Editing a minibinder against cobalt-precorrin-5B (C(1))-methyltransferase

The target, from Thermomonosporaceae, possibly a single domain of the enzyme: MSEEPEQPRTGRTAEPPESRRPGGVEQAVSASAAQGERTLVLYTGGPTGKGARKMLPKLPEVCFVAVGDSTGAALRRAVEHGIPQVIFVGTADDLTGLAAGALVSTEPLGEITAEMGGSPELAAEVGAAGTVRHAYELWEAAGLLGPCGRELCRRAAGVLERFAAGETAADPALAAAPGGPLAVQVVLVDFTGGRMVGMYGRLAR

The starting 72-residue binder: MKDKTERNREKVFDLYFKFYKQAVKQAKKNKENKKQVLRYMESYIKENEEQLSEKEKEKFKKLKEKIEKKIK

A model of the two together, with the target as the first chain:
Amino acid sequence: MSEEPEQPRTGRTAEPPESRRPGGVEQAVSASAAQGERTLVLYTGGPTGKGARKMLPKLPEVCFVAVGDSTGAALRRAVEHGIPQVIFVGTADDLTGLAAGALVSTEPLGEITAEMGGSPELAAEVGAAGTVRHAYELWEAAGLLGPCGRELCRRAAGVLERFAAGETAADPALAAAPGGPLAVQVVLVDFTGGRMVGMYGRLAR
Amino acid sequence: MKDKTERNREKVFDLYFKFYKQAVKQAKKNKENKKQVLRYMESYIKENEEQLSEKEKEKFKKLKEKIEKKIK
């Protein structure tokens, strides 16, 4: 007598962190806007968040928003508030997911490899790697991590800017509009989040 | 007082400039990696030329020159 079960409730009824609640990402973006901040730093998880803060120590904490799978919601809310600049900090997994659309595929990484001067054999091997981590390791071993990482960042930035402009299903003529509502910088970090590997992006006007 | 658009751009520039300085440090003694960083910095400057102030362009030019000396 005296010791009770640790779980009298139905499993995990503990209150979730703010970022996991419905609308949590939008709320975080709105809080940044309410503080007058004009730059958001979006990251996907613990390692990228730690890396982002280390790389951008002058930005207030409210600028850093954990987006998880909700990058689109964050971008839409940033546009609604007139926030002009986003910095996205991600791993190769995160950026490949953006560049390949909804499905993660290493085929675009093979294309990047060929464009950046990799041999046809290497490009085929990267494109068929099966995992982004394996593709990344192939780039690193070949000494192509720099140029391929930058090109991956460029493709990811384009996807994010087009999404913010509402162009995913929209008229291509709108995609040609000068400036768009957001300028996006993309930073590729290693899988620990601690080391910048590549970057690409546009400054807000 | 400057408007927030101008102040925001200055903050992002300073942090972005810091990214390039860190990329050069991470290249260490690897001359080819330094050449790659230099090439990316040049591309960034060209692609953002109309948005960069003259003062910001001059800061990049000085950093570029420092990197070029270390490659030689």
């Amino acid at each position: 007598m005296s010791e009770e079960p640790e779980q009298p409730r139905t499993g995990r009824t503990a209150e979730p962190p703010e970022s996991r609640r419905p609308g949590g990402v939008e709320q975080a973006v709105s809080a940044s806007a309410a503080q007058g901040e004009r730059t958001l730093v979006l990251y996907t998880g613990g390692p990228t968040g730690k890396g982002a803060r280390k790389m951008l120590p002058k930005l207030p904490e409210v600028c850093f928003v954990a987006v998880g799978d909700s990058t689109g919601a964050a971008l839409r809310r940033a546009v609604e508030h007139g926030i002009p600049q986003v910095i996205f900090v991600g791993t190769a997994d995160d950026l490949t997911g953006l560049a390949a659309g909804a499905l993660v595929s290493t085929e675009p990484l093979g294309e990047i490899t060929a464009e950046m001067g990799g041999s046809p054999e290497l490009a085929a091997e990267v494109g068929a790697a099966g995992t982004v981590r394996h593709a990344y390791e192939l780039w690193e071993a070949a000494g192509l991590l720099g140029p391929c990482g930058r090109e991956l960042c460029r493709r990811a930035a384009g996807v994010l800017e087009r999404f913010a402009a509402g162009e995913t299903a929209a008229d291509p003529a709108l995609a040609a509009a000068p400036g768009g509502p957001l300028a996006v910088q993309v930073v590729l970090v290693d899988f620990t989040g601690g080391r910048m590997v590549g970057m690409y992006g546009r400054l807000a006007r | 007082m400057k408007d927030k658009t101008e102040r925001n751009r200055e903050k992002v520039f300073d942090l972005y400039f810091k990214f390039y300085k860190q990329a050069v440090k991470q290249a260490k003694k690897n001359k080819e990696n330094k050449k790659q960083v230099l090439r990316y910095m040049e591309s960034y400057i060209k692609e953002n030329e109309e948005q960069l102030s003259e003062k910001e362009k001059e800061k990049f030019k000085k950093l570029k020159e420092k990197i070029e000396k270390k490659i030689k």

The binder's first two helices lay across a mixed surface. The target offered greasy side chains at Leu56, Met196, Met199 and Leu203, with polar and charged groups at Arg38, Thr39, Arg150 and Gln185. All structures and outcomes here were model predictions, so experiments might disagree. Each round edited the best design so far, the incumbent, and was judged against it.

In round 1, Tyr40Asp seemed to help predicted binding. The binder's Tyr40, on helix 2, had rested against target Pro147 and Arg150. Aspartate gave up the proline contact but formed a salt bridge with the arginine, so complementary charge was probably worth more here than a ring. This became the incumbent.

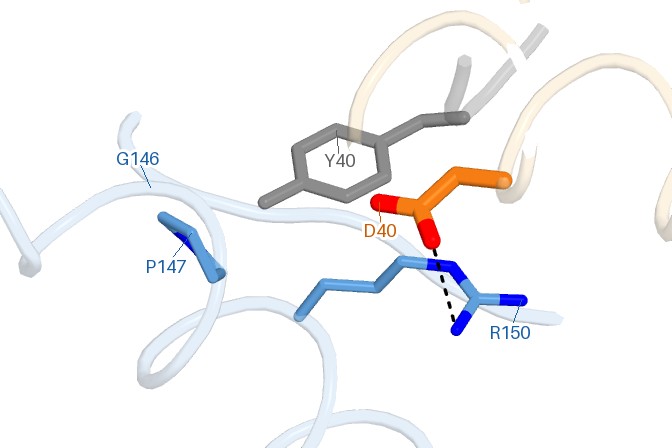
Tyr40Asp beside target Pro147 and Arg150, with the old side chain gray, the new one orange and target residues blue. In every panel, a dashed line is a polar contact in that particular model; the description keeps to bonds found in a majority of the models.

With Lys4Gln and Thr5Glu in round 2, the modelled grip was about the same. On helix 1, Lys4 had made a salt bridge to target Glu37 and a hydrogen bond to the Gln35 backbone, whereas glutamine only hydrogen-bonded to Glu37. Meanwhile, position 5 upgraded its hydrogen bond with target Arg38 to a salt bridge. The effects may have cancelled, or both been small. Neither edit was kept.

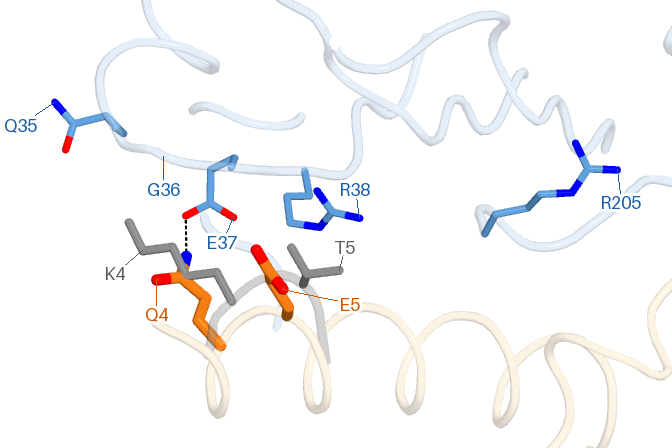
Lys4Gln and Thr5Glu with target Gln35, Glu37 and Arg38.

In round 3, Arg9Lys appeared inconsequential for predicted binding. The arginine on helix 1 only grazed target Ala204, and lysine brushed Ala204 and Arg205. The charge was preserved and there was little contact to lose. Arg9 stayed.

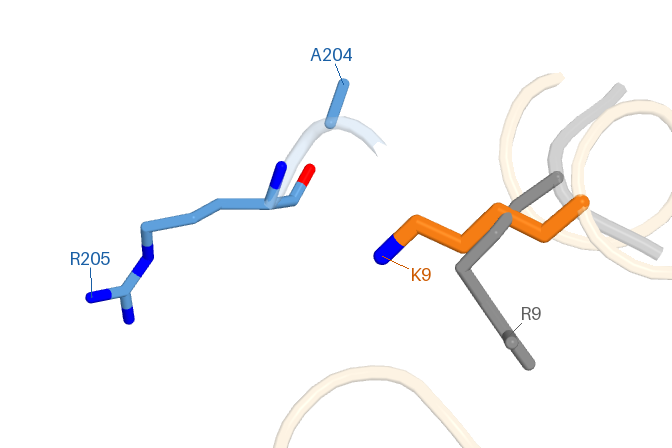
Arg9Lys near target Ala204 and Arg205.

Round 4 tried Lys4Tyr, which the model suggested left binding essentially unchanged. Tyrosine found no steady partner, losing the lysine's contacts with target Gln35, Gly36 and Glu37. Exposed salt bridges often contribute little because water competes for both charges, which might explain this. The incumbent stood.

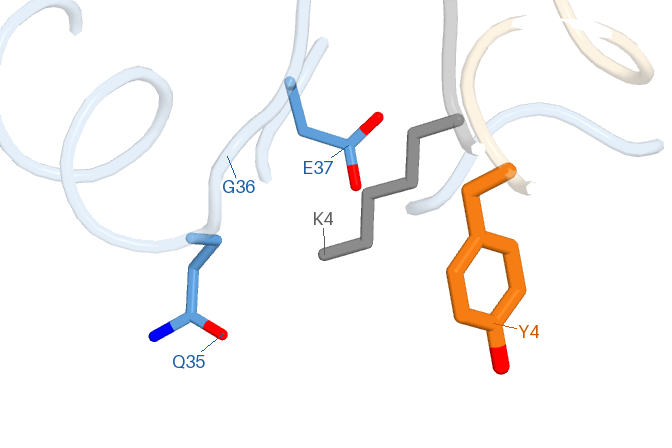
Lys4Tyr beside target Gln35, Gly36 and Glu37.

For round 5, calculations indicated that Asn8Thr was neutral toward complex formation. In the incumbent, Asn8 on helix 1 lay against target Thr39 and Leu59. Threonine lost Leu59 but both touched and hydrogen-bonded to Thr39, apparently an even trade. It was not adopted.

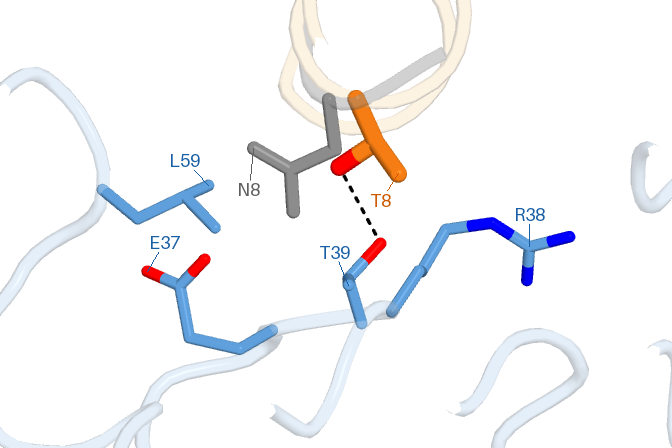
Asn8Thr with target Thr39 and Leu59.

In round 6, Asp40Leu seemed to hurt predicted binding and was dropped. Leucine is similar to aspartate in shape but cannot pair with the charge on target Arg150. The model could not place this binder reliably, so the lost salt bridge was a plausible cause with no new contacts to check it against.

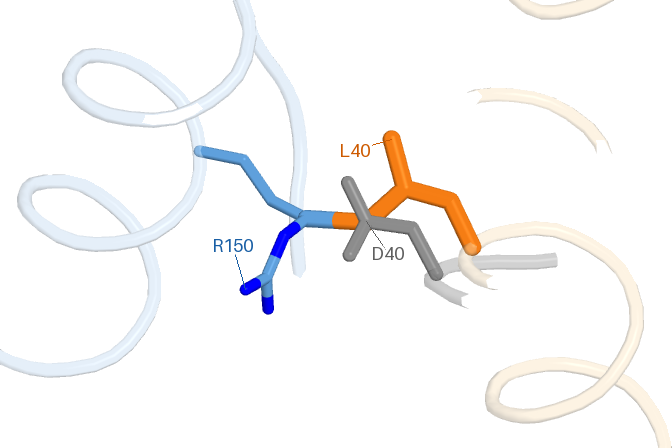
Asp40Leu beside target Arg150.

With Asn48Leu in round 7, the binder was predicted to hold on about as well as before. Asn48, on helix 2, had touched target Arg202 and Leu203 and hydrogen-bonded to the latter's backbone. Leucine kept only the contact with Leu203, where hydrophobic packing may have compensated for the missing bond. The incumbent was retained.

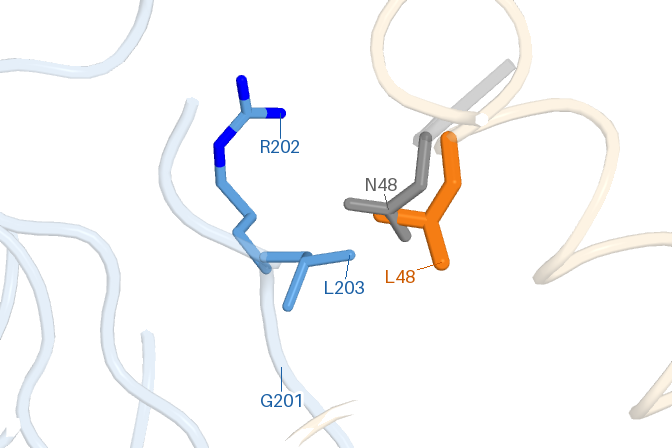
Asn48Leu with target Arg202 and Leu203.

Round 8's Lys4Gly looked inconsequential for computed binding and was not carried forward. Removing the side chain left no stable contact with the target's Gln35 to Glu37 stretch, further evidence that the lysine's interactions were dispensable.

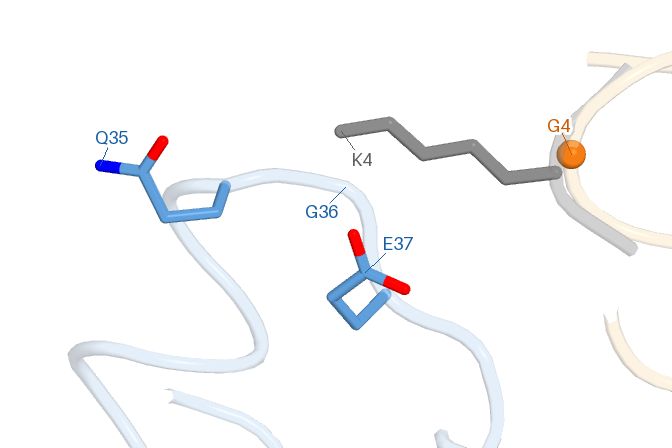
Lys4Gly near target Gln35, Gly36 and Glu37.

Lys4Phe, in round 9, was expected to leave binding much as it was. Like tyrosine, the ring never settled on the target, and the Glu37 salt bridge disappeared without evident cost. Lys4 remained.

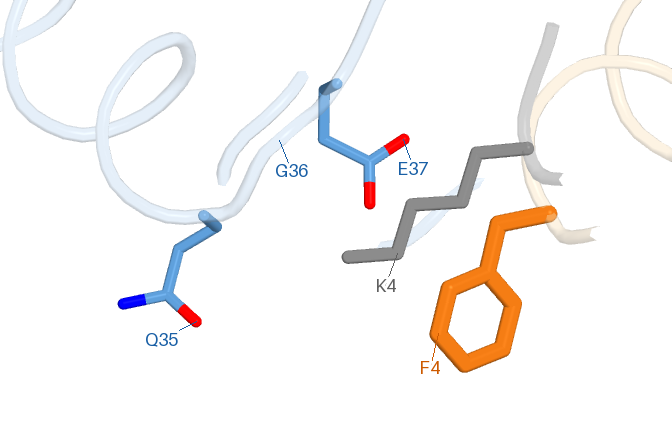
Lys4Phe alongside target Gln35, Gly36 and Glu37.

In round 10, calculations indicated that Gln36Asp favored complex formation, and it joined the incumbent. Gln36 on helix 2 had leaned on target Pro147, while aspartate only skimmed Pro147 and Arg150. Those contacts alone did not explain the gain. Extra negative charge near Arg150 may have helped, as may new packing by binder Arg9 on target Leu203 and binder Tyr16 on target Gly201.

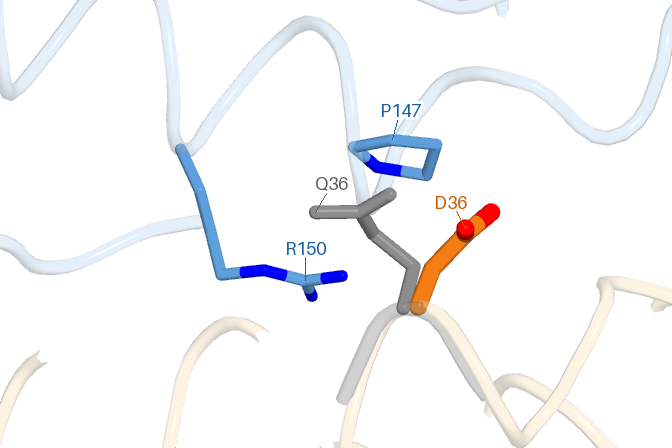
Gln36Asp near target Pro147 and Arg150.

Round 11 combined Leu15Glu and Gln22Tyr, which seemed to hurt predicted binding badly. Leu15 on helix 1 had nestled among target Met55, Leu56, Met196 and Met199, but glutamate retained only Met55. Further along that helix, position 22 exchanged a faint contact with target Met196 for a faint one with Arg195. Putting a charge in a greasy patch was the likelier culprit, although neither edit was tested alone. Both were discarded.

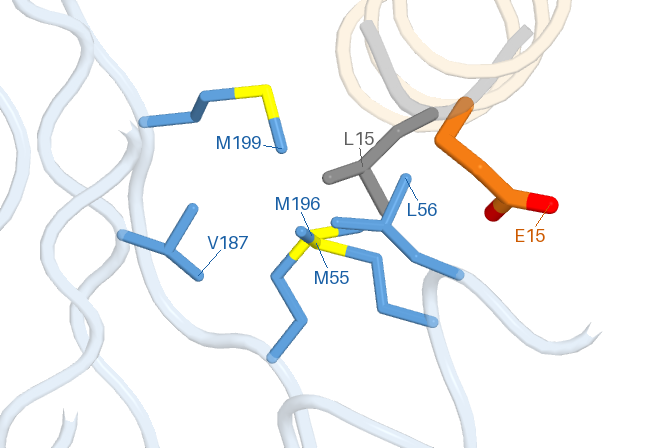
Leu15Glu with target Met55, Leu56, Met196 and Met199.

With Glu32Ala and Leu52Asn in round 12, the modelled grip was worse, and neither was kept. Glu32 on helix 2 had touched target Gly143 and hydrogen-bonded to the Gly146 backbone, and alanine did neither. Position 52, in a binder loop, only grazed target Leu203 either way. The contacts pointed toward Glu32, but the pairing prevented a firm attribution.

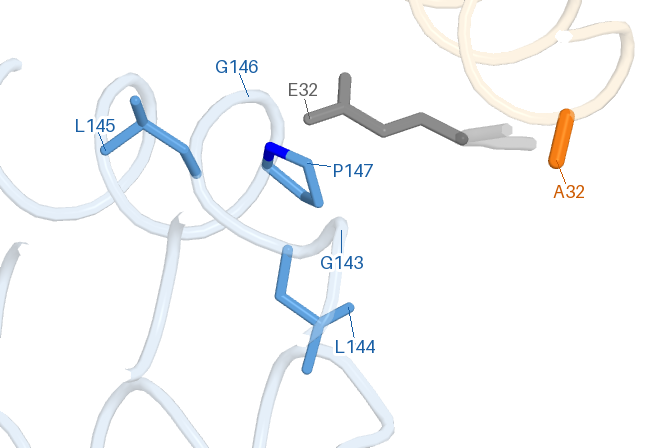
Glu32Ala beside target Gly143 and Gly146.

In round 13, Asn8Val with Gln22Trp appeared strongly favorable to predicted binding, giving a new incumbent. Valine sat against target Thr39, replacing the asparagine's hydrogen bond to Glu37 and contact with Leu59. Where Gln22 had hardly reached target Met196, tryptophan spread over Leu145, Gly146 and Val197. The binder also shifted, bringing its Phe13 onto target Leu203, its Phe19 onto Gly146 and its Tyr16 into a hydrogen bond with Gln185. This round alone could not apportion the credit.

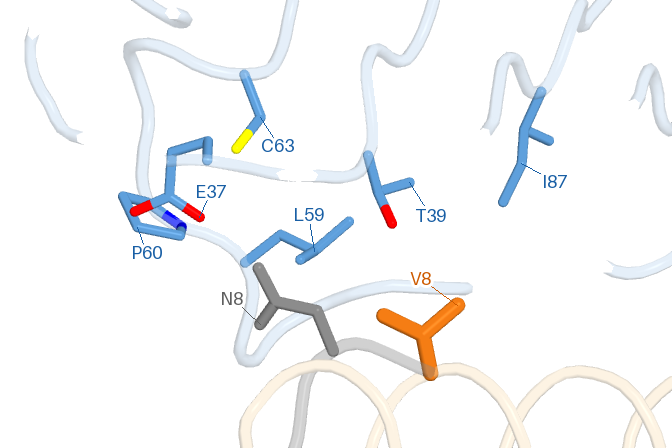
Asn8Val with target Glu37, Thr39 and Leu59.

Round 14 made the reversion Trp22Gln, which was predicted to weaken binding greatly. Glutamine lost target Leu145, Gly146 and Val197 and again barely reached Met196. The binder moved, losing the new Phe13 and Phe19 contacts. Since Val8 was still present, this isolated the tryptophan as a major contributor, and it stayed. Its broad ring probably suited the hydrophobic patch, which the smaller Tyr22 had not engaged in round 11.

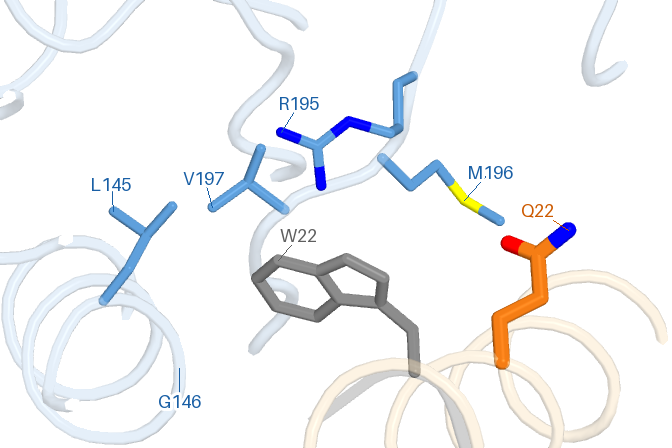
Trp22Gln with target Leu145, Gly146, Met196 and Val197.

For round 15, calculations indicated that Asp40Trp strongly disfavored complex formation, so Asp40 was retained. Tryptophan covered target Gly146, Pro147 and Arg150, but the salt bridge vanished, as did binder Tyr20's hydrogen bond to Arg150. With tyrosine and leucine also trailing aspartate, this position seemed to need negative charge more than contact area.

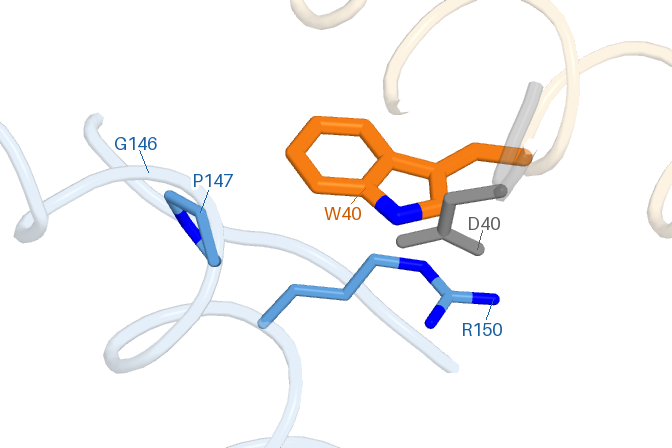
Asp40Trp against target Gly146, Pro147 and Arg150.

In round 16, Tyr16Leu seemed to hurt predicted binding severely and was rejected. Tyr16 on helix 1 had packed against target Gln185, Met199 and Tyr200, hydrogen-bonding to Gln185 and the Gly201 backbone. Leucine, shorter and without a hydroxyl, touched only Met199, and the binder shifted. Reach and hydrogen bonding probably both mattered, though this edit could not separate them.

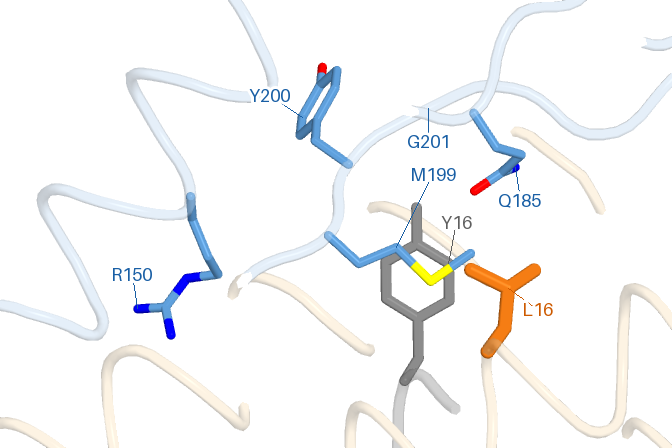
Tyr16Leu with target Gln185, Met199, Tyr200 and Gly201.

The best design overall came from round 13 and carried Asn8Val, Gln22Trp, Gln36Asp and Tyr40Asp. It was predicted to bind far better than the start, with a confidently modelled interface.

Its sequence was: MKDKTERVREKVFDLYFKFYKWAVKQAKKNKENKKDVLRDMESYIKENEEQLSEKEKEKFKKLKEKIEKKIK

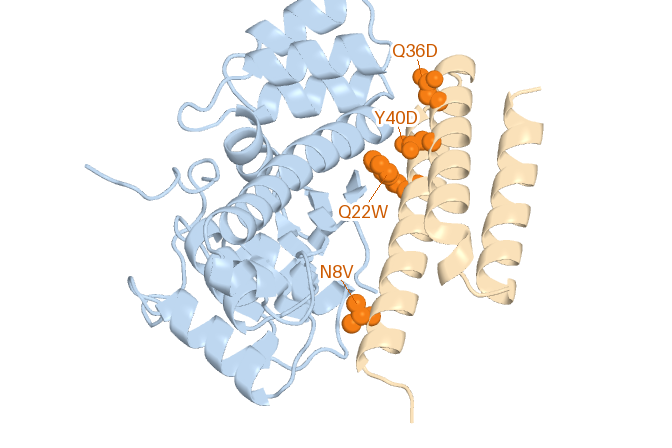
The whole final complex, with the target pale blue, the binder pale orange and side chains differing from the start as orange spheres.

For this target, the predictions favored a binder with tryptophan at 22 covering target Leu145, Gly146 and Val197, tyrosine at 16 reaching Gln185 and the Met199 to Gly201 strand, and aspartate at 40 pairing with Arg150. Aspartate at 36 also helped, for less certain reasons. Binder position 15 probably needed to stay hydrophobic against the target's methionines, while Val12, Phe13 and Phe19 supplied further packing that was never tested directly. Position 4 tolerated very different side chains, and the single edits tried at 8, 9 and 48 mattered little. The changes to avoid were neutral, greasy side chains at 40, leucine at 16, glutamine at 22 and, more tentatively, a charge at 15 or the loss of Glu32.